Student: The target is a bacterial CdiA-CT RNAse A domain-containing protein.

Target sequence: MRSRSATYPDHETAQWATQQVVNANEQVIHRWLAQSTRSRLTIEASWPTRSEPVGRVLLQAMMLAGRGSVDVRAARVILRREPTRPHGFTVHATFPVYL

Starting nanobody, numbered sequentially: QVQLQESGGGLVQPGSSLRLSCAASGFLSRDDYLHWVRQAPGKGPEWVSIISYDGSSKNYATSVKGRFSISRDNPSKTLYLQMNSLRPEDSAVYYCAREHISYSGSKPSVTTKYYRGQGTQVTVSS

Predicted structure:
Amino acid sequence: MRSRSATYPDHETAQWATQQVVNANEQVIHRWLAQSTRSRLTIEASWPTRSEPVGRVLLQAMMLAGRGSVDVRAARVILRREPTRPHGFTVHATFPVYL
Amino acid sequence: QVQLQESGGGLVQPGSSLRLSCAASGFLSRDDYLHWVRQAPGKGPEWVSIISYDGSSKNYATSVKGRFSISRDNPSKTLYLQMNSLRPEDSAVYYCAREHISYSGSKPSVTTKYYRGQGTQVTVSS
């Protein structure tokens, strides 16, 4: 049994979802960079009306009852402060989530 | 140490409604997913429903869609299952289950802790 909790279907979807999460949180990111000393920021977005899921999440209770992963339409991104980058941060992690 | 305690089961007639409750102890976070699972005698477990932390996402097994409704109250750490239009095939021990998913910082790998209560019996019989 796989231990992964979340997977994007391909790199294109991962890139799209990651960009959309960042775009949806521009003001939160700006405030974090300007007003906080925290090294990481967690941001999220969801697209409940999107026709295609953005990824799958493995939920153990469903798996133990004979079901597999579940389609999701939300993603989480963790940014890391990176002063040497033009934008002041880099993407530390990105993954689909059940929201 | 997370403990889950189900209540609200009973013997009812077909077409009746019941509301199950599940009291959770311990800390719940955004990465805690609450499920209902049921098991009839001599059968494997059947997943029933899931709800996200803030309640914005809910999913149901096909066998209960339109009849059952999941909800949660985070201040009281209580999960609910409203069961309407009950049928004899809904008879089972109903368990709530908590699934805590740990997302490591640089990789979204699953380290899950899975907890289930002792169950509450629902019997639908004429």
């Amino acid at each position: 049994m796989r231990s992964r909790s979340a997977t994007y279907p391909d790199h294109e979807t991962a890139q799209w979802a990651t960009q959309q999460v960042v775009n949806a949180n521009e003001q939160v990111i700006h405030r974090w960079l300007a007003q906080s000393t925290r090294s990481r920021l967690t941001i999220e977005a969801s697209w409940p009306t999107r026709s295609e899921p953005v990824g799958r999440v493995l939920l153990q209770a469903m798996m133990l009852a004979g079901r597999g992963s579940v389609d999701v339409r939300a993603a989480r991104v963790i940014l890391r402060r990176e002063p040497t980058r033009p934008h002041g941060f880099t993407v530390h992690a990105t993954f689909p989530v059940y929201l | 140490q997370v403990q889950l305690q189900e209540s609200g089961g009973g013997l009812v007639q077909p077409g009746s409604s019941l509301r199950l409750s599940c009291a959770a102890s311990g800390f719940l976070s955004r990465d805690d997913y609450l499920h209902w699972v049921r098991q009839a005698p001599g059968k494997g477990p059947e997943w029933v429903s899931i709800i996200s932390y803030d309640g914005s996402s809910k999913n149901y097994a096909t066998s209960v869609k339109g009849r059952f409704s999941i909800s949660r109250d985070n201040p009281s750490k209580t999960l609910y299952l409203q069961m309407n239009s009950l049928r004899p095939e809904d008879s089972a021990v109903y368990y709530c289950a908590r699934e805590h998913i740990s997302y490591s910082g640089s990789k979204p790998s699953v380290t899950t802790k899975y907890y289930r209560g002792q169950g509450t019996q629902v019997t639908v019989s004429s």

Tutor: All structures and binding changes here are computed predictions, unconfirmed by measurement.

Student: Will the target be bound less tightly after the binder mutation S56→R?

Tutor: No, more tightly, according to the prediction. In CDR2, S56 only grazes target L99. The longer arginine reaches target S46 and forms a hydrogen bond, which may explain the gain. This variant becomes the current lead.

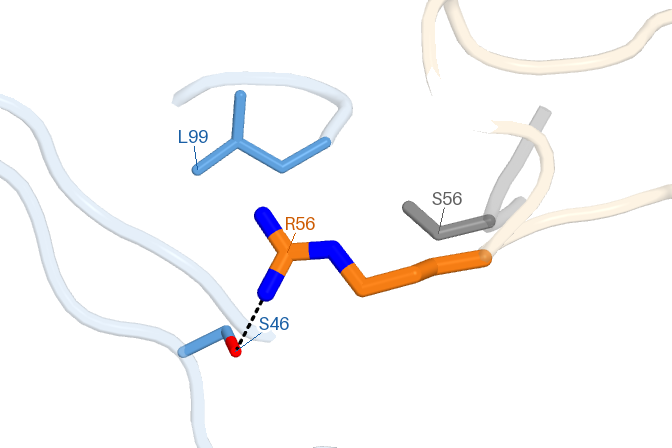
S56→R, with the old side chain gray, the new one orange, and target S46 and L99 blue. Here and below, any dashes link polar atoms that lie close in one sampled model; the text goes by what most predictions agree on, which may be fewer bonds.

Student: Is this binder improved by I50→N?

Tutor: It appears not; predicted binding worsens greatly. I50 in CDR2 rests against target Y98, and with asparagine the binder has no reliable placement. A polar amide is probably a poor substitute for hydrocarbon against that ring.

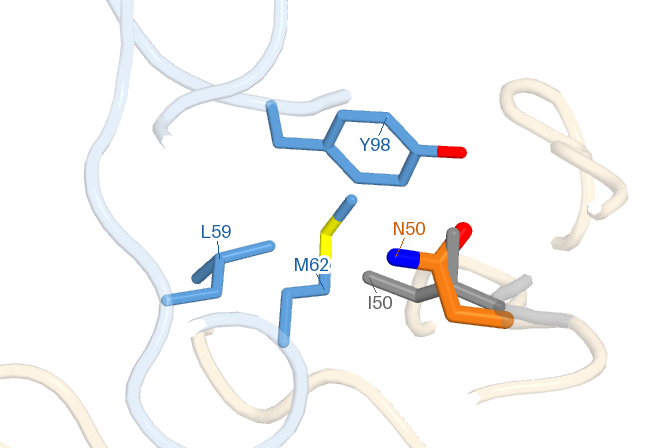
I50→N overlaid on the earlier pose, with target L59, M62 and Y98.

Student: Are R30→H and N59→D together likely to hurt the interaction?

Tutor: Yes, they are predicted to hurt it. R30 in CDR1 forms a salt bridge with target E44, though it lies near the like charge of target R76. N59 in CDR2 packs against and hydrogen-bonds to target Y98. The variant's pose is uncertain, and either mutation could be responsible.

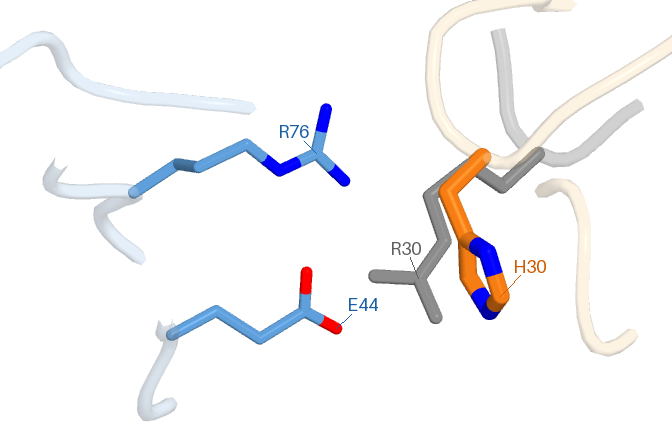
R30→H with target E44 and R76.

Student: Is the D31→N variant a stronger binder than the current lead?

Tutor: No, it is predicted to be weaker. D31 in CDR1 forms a salt bridge with target R76. Asparagine keeps a hydrogen bond there, but seems to give up the charge attraction without adding anything in return.

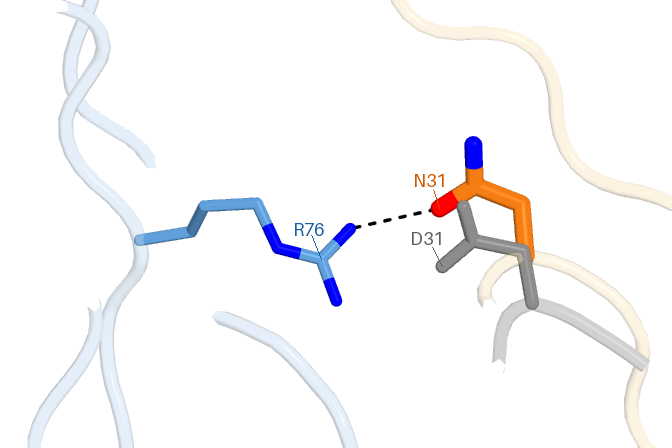
D31→N with target R76.

Student: Are S57→N and G105→D likely to strengthen binding?

Tutor: No, the pair is predicted to be about neutral. In CDR2, N57 keeps serine's contacts with target Y98 and L99. In CDR3, position 105 trades a backbone hydrogen bond to target H92 for a backbone hydrogen bond and salt bridge to target R40, while binder V110 stops packing against target S5. These changes may cancel, and the current lead stays.

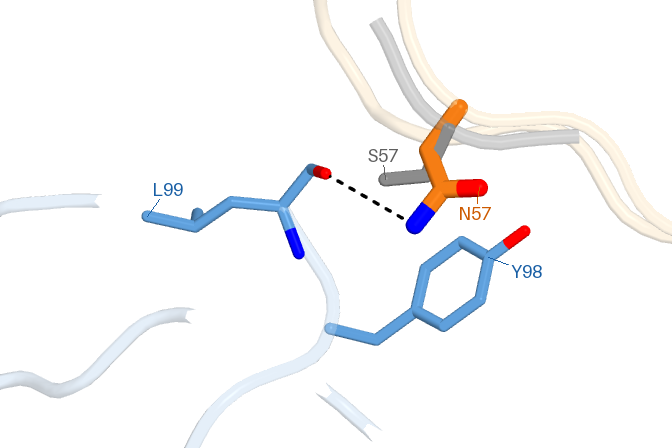
S57→N with target Y98 and L99.

Student: Will the target be bound less tightly after R56→L and K58→V?

Tutor: Yes, less tightly in the model. Leucine cannot make R56's hydrogen bond to target S46 and finds no lasting contact. Nearby in CDR2, position 58 only brushes target Y98 with either side chain. The lost bond is a plausible cause, though this trial does not separate the mutations.

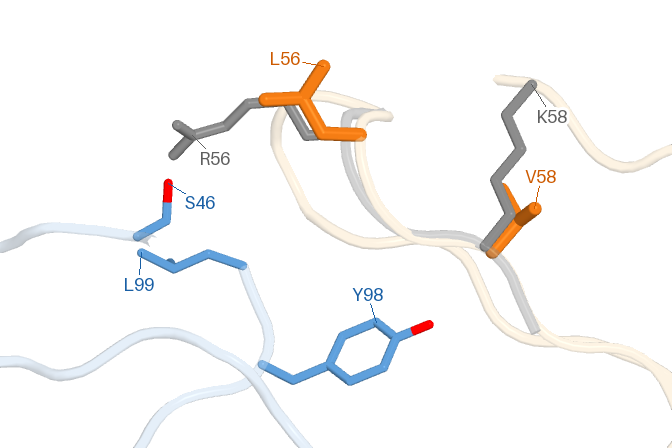
R56→L and K58→V with target S46, Y98 and L99.

Student: Is the binder improved by S57→D with P108→S?

Tutor: It appears not; predicted binding worsens sharply. S57 packs against target Y98 and hydrogen-bonds with it and the backbone of target L99, while P108 in CDR3 lies against target F95. No dependable pose emerges. Added charge, loss of the rigid proline, or both could be responsible.

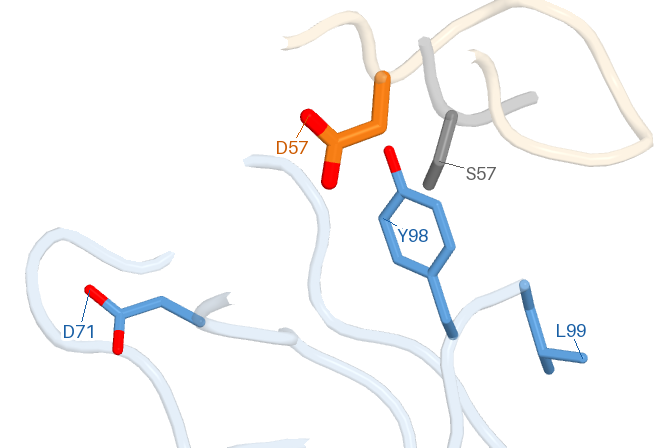
S57→D with target D71, Y98 and L99.

Student: Is E99→L likely to hurt the interaction?

Tutor: Yes, it is expected to hurt it badly. Binder E99 in CDR3 packs against target L59 and Q60 and hydrogen-bonds to the backbone of target Q60 and A61. Leucine's side chain cannot accept those bonds, which may be why the variant has no convincing pose.

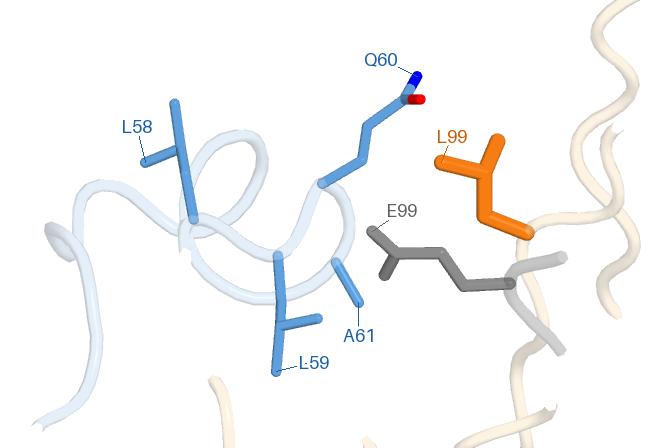
E99→L overlaid on the earlier pose, with target L58, L59, Q60 and A61.

Student: Is the K107→R variant a stronger binder than the current lead?

Tutor: No, it is predicted to be roughly equivalent, and is not kept. Neither side chain at this CDR3 position holds a contact with the target. Elsewhere, binder S106 gains packing against target H92, while binder V110 loses it against target S5.

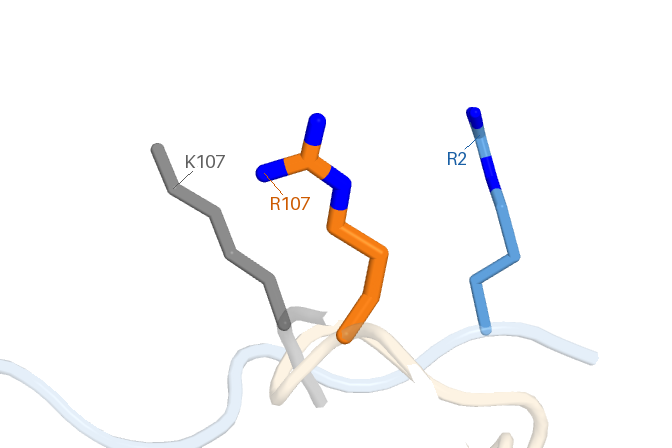
K107→R with target R2.

Student: Are R30→N and E99→W likely to strengthen binding?

Tutor: No, they are predicted to weaken it greatly, and the pose is unresolved. Asparagine cannot keep R30's salt bridge to target E44, and bulky tryptophan cannot mimic E99's bonds to the backbone of target Q60 and A61. Both losses may contribute.

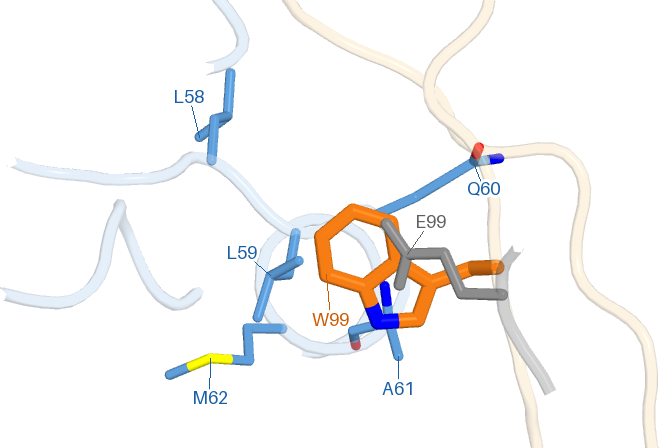
E99→W overlaid on the earlier pose, with target L58 through M62.

Student: Will the target be bound less tightly after I50→F and S104→Y?

Tutor: Yes, far less tightly, by prediction. I50 sits against target Y98, whereas S104 in CDR3 has no regular partner. Either larger ring might crowd the interface, but without a trustworthy pose that remains a guess.

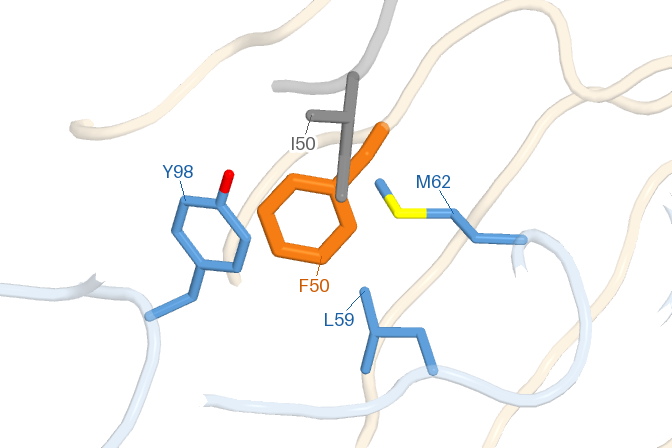
I50→F with target L59, M62 and Y98.

Student: Is the binder improved by D31→W?

Tutor: It appears so; predicted binding improves. The salt bridge to target R76 gives way to packing against target R76 and F95. The broad ring plausibly repays the lost charge attraction as asparagine could not.

Binder R30 also gains a backbone hydrogen bond to target R76 and sheds the close approach of their charges, and binder Y33 gains packing against target V57 and V97. Binder Y103 loses its packing against target F95, and binder G105 its bond to target H92. The current lead now carries S56→R and D31→W.

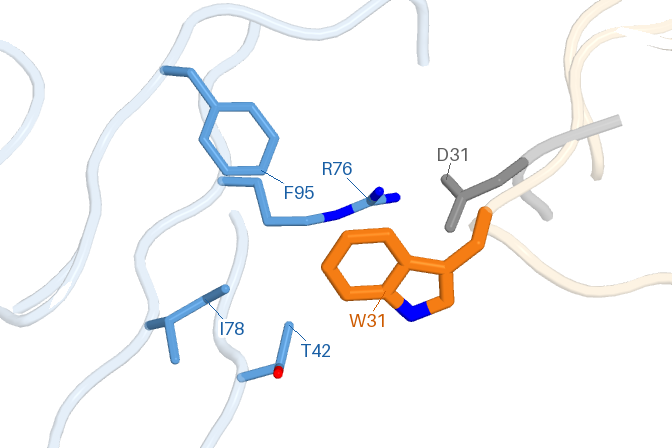
D31→W with target T42, R76, I78 and F95.

Student: Are T111→N and Y114→R likely to hurt the interaction?

Tutor: Yes, the predicted harm is large. In CDR3, T111 only skims target S5, but Y114 lies against target Q60, A61 and L64. A charged arginine may suit that largely nonpolar helical patch poorly, although the pose is uncertain and neither mutation is tested alone.

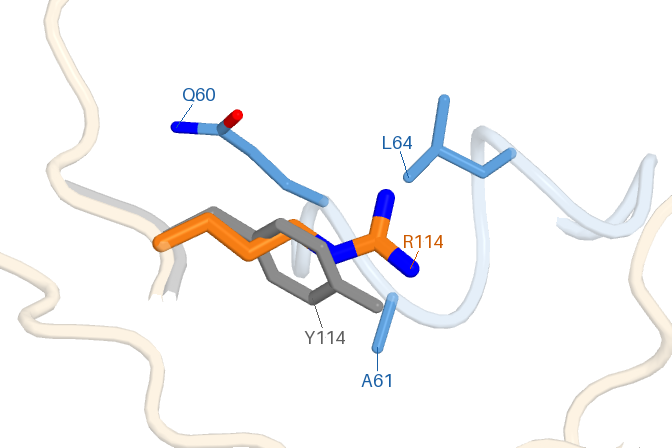
Y114→R overlaid on the earlier pose, with target Q60, A61 and L64.

Student: Is the variant with E99→L and S109→Q a stronger binder than the current lead?

Tutor: No, it is modelled as much weaker, with no reliable placement. S109 in CDR3 packs against target R2, and glutamine's effect there is unknown. E99→L is damaging alone, so losing the bonds to target Q60 and A61 is probably explanation enough.

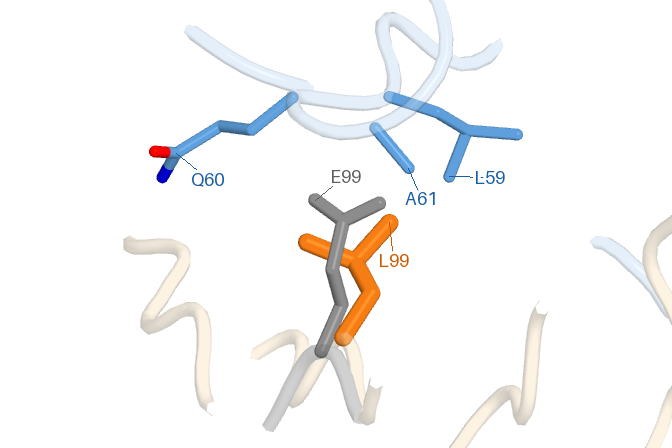
E99→L overlaid on the earlier pose, with target L59, Q60 and A61.

Student: Is R30→E likely to strengthen binding?

Tutor: No, it is expected to weaken it severely. R30 has a salt bridge to target E44 and a backbone hydrogen bond to target R76. The new pose is unclear, but reversing the charge presumably turns attraction to E44 into repulsion.

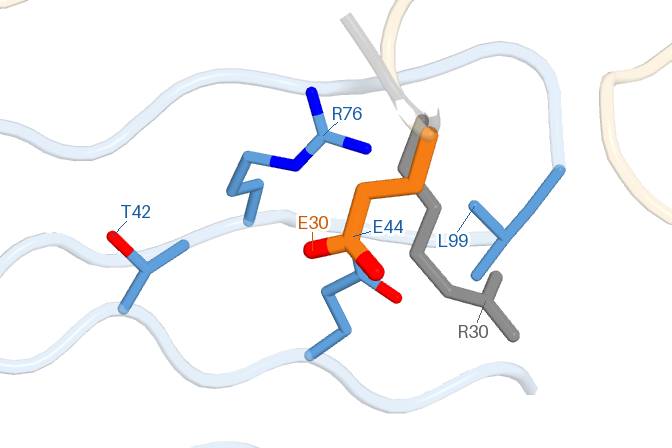
R30→E overlaid on the earlier pose, with target T42, E44, R76 and L99.

Student: Will the target be bound less tightly after P108→S?

Tutor: Yes, less tightly in the prediction. In the current lead, P108 packs against target H92 and A93, whereas serine only grazes target A6 and T94. Proline probably supplies both a nonpolar surface and a restraint on the loop.

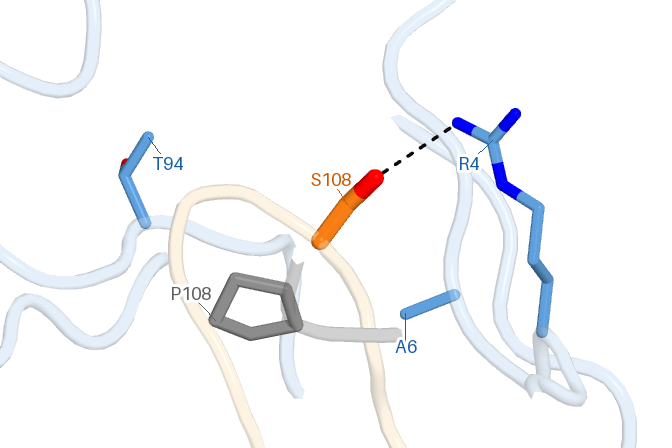
P108→S, with the old binder overlaid on the new pose beside target R4, A6 and T94.

Student: Is the binder improved by T112→S?

Tutor: It appears not; computed binding is far worse. T112 in CDR3 hydrogen-bonds to target Q60 through both backbone and side chain, while serine bonds to the backbone of target R2 instead. Binder P108 loses its packing against target H92, binder V110 loses its backbone pairing with target S5, and binder I50 shifts from target L59 to M62. Threonine's extra methyl group may help hold the loop in position.

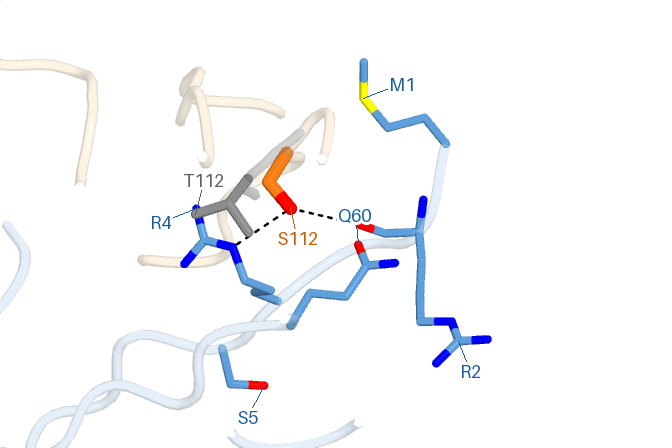
T112→S with target M1, R2, R4, S5 and Q60.

Student: Are R30→E and Y103→W likely to hurt the interaction?

Tutor: Yes, they are predicted to hurt it greatly. Y103 in CDR3 rests against target I78 and H92, but the variant's pose is too uncertain to judge tryptophan there. The charge reversal beside target E44, already harmful alone, could account for the result.

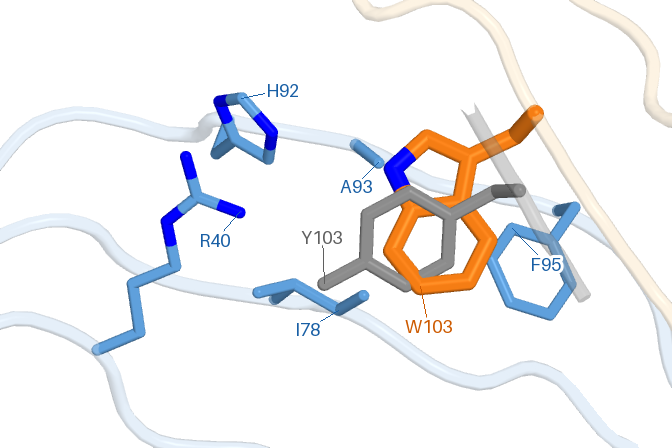
Y103→W with target R40, I78, H92, A93 and F95.

Student: Is the variant with Y33→L and Y103→L a stronger binder than the current lead?

Tutor: Yes, it is predicted to be stronger, and becomes the current lead. In CDR1, L33 keeps tyrosine's packing against target L59 and Y98, but gives up target V57, V97 and a hydrogen bond to Y98's backbone. Position 103 moves from target I78 and H92 to F95.

Binder W31 gains packing against target I78, binder V110 gains target A6, and binder I50 shifts from target L59 to M62. The smaller leucines may let their neighbours settle better, but neither can be credited alone.

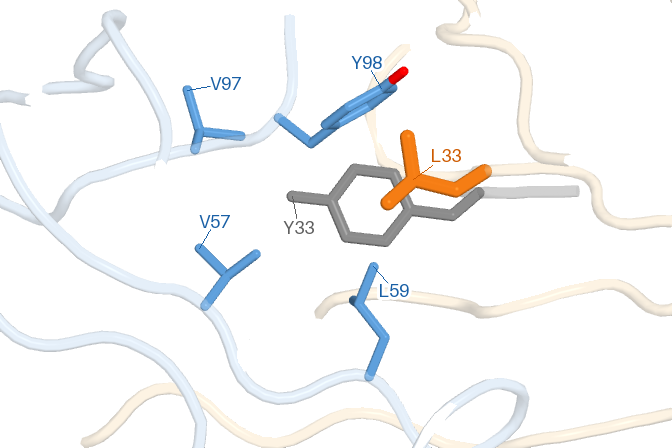
Y33→L with target V57, L59, V97 and Y98.

Student: Which design is best overall?

Tutor: The one carrying D31→W, Y33→L, S56→R and Y103→L. It is predicted to bind far better than the starting nanobody, and its interface is modelled with confidence.

Its sequence: QVQLQESGGGLVQPGSSLRLSCAASGFLSRWDLLHWVRQAPGKGPEWVSIISYDGRSKNYATSVKGRFSISRDNPSKTLYLQMNSLRPEDSAVYYCAREHISLSGSKPSVTTKYYRGQGTQVTVSS

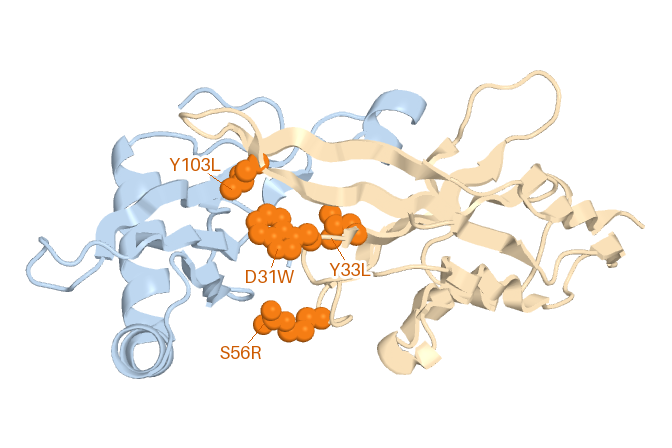
The final complex, with the target pale blue, the binder pale orange and the side chains that differ from the start as orange spheres.

Student: What does this target want from a binder?

Tutor: The predictions favor nonpolar packing around target F95 and Y98. Binder W31, L103 and V110 meet F95, while binder L33 and I50 meet Y98, alongside the polar S52, S57 and N59. Binder P108 adds a rigid ring against target H92. The target's helix around A61 is covered by binder H35, framework W47 and aromatic Y114.

They also favor specific polar partners on the binder: positive R30 for target E44, E99 to accept hydrogen bonds from the backbone of target Q60 and A61, and T112 for target Q60. Arginine is favored at binder position 56, although its bond to target S46 is not among the final contacts.

They argue against a negative charge at binder position 30, asparagine at 31 or 50, a hydrophobic replacement for E99, and serine in place of P108 or T112.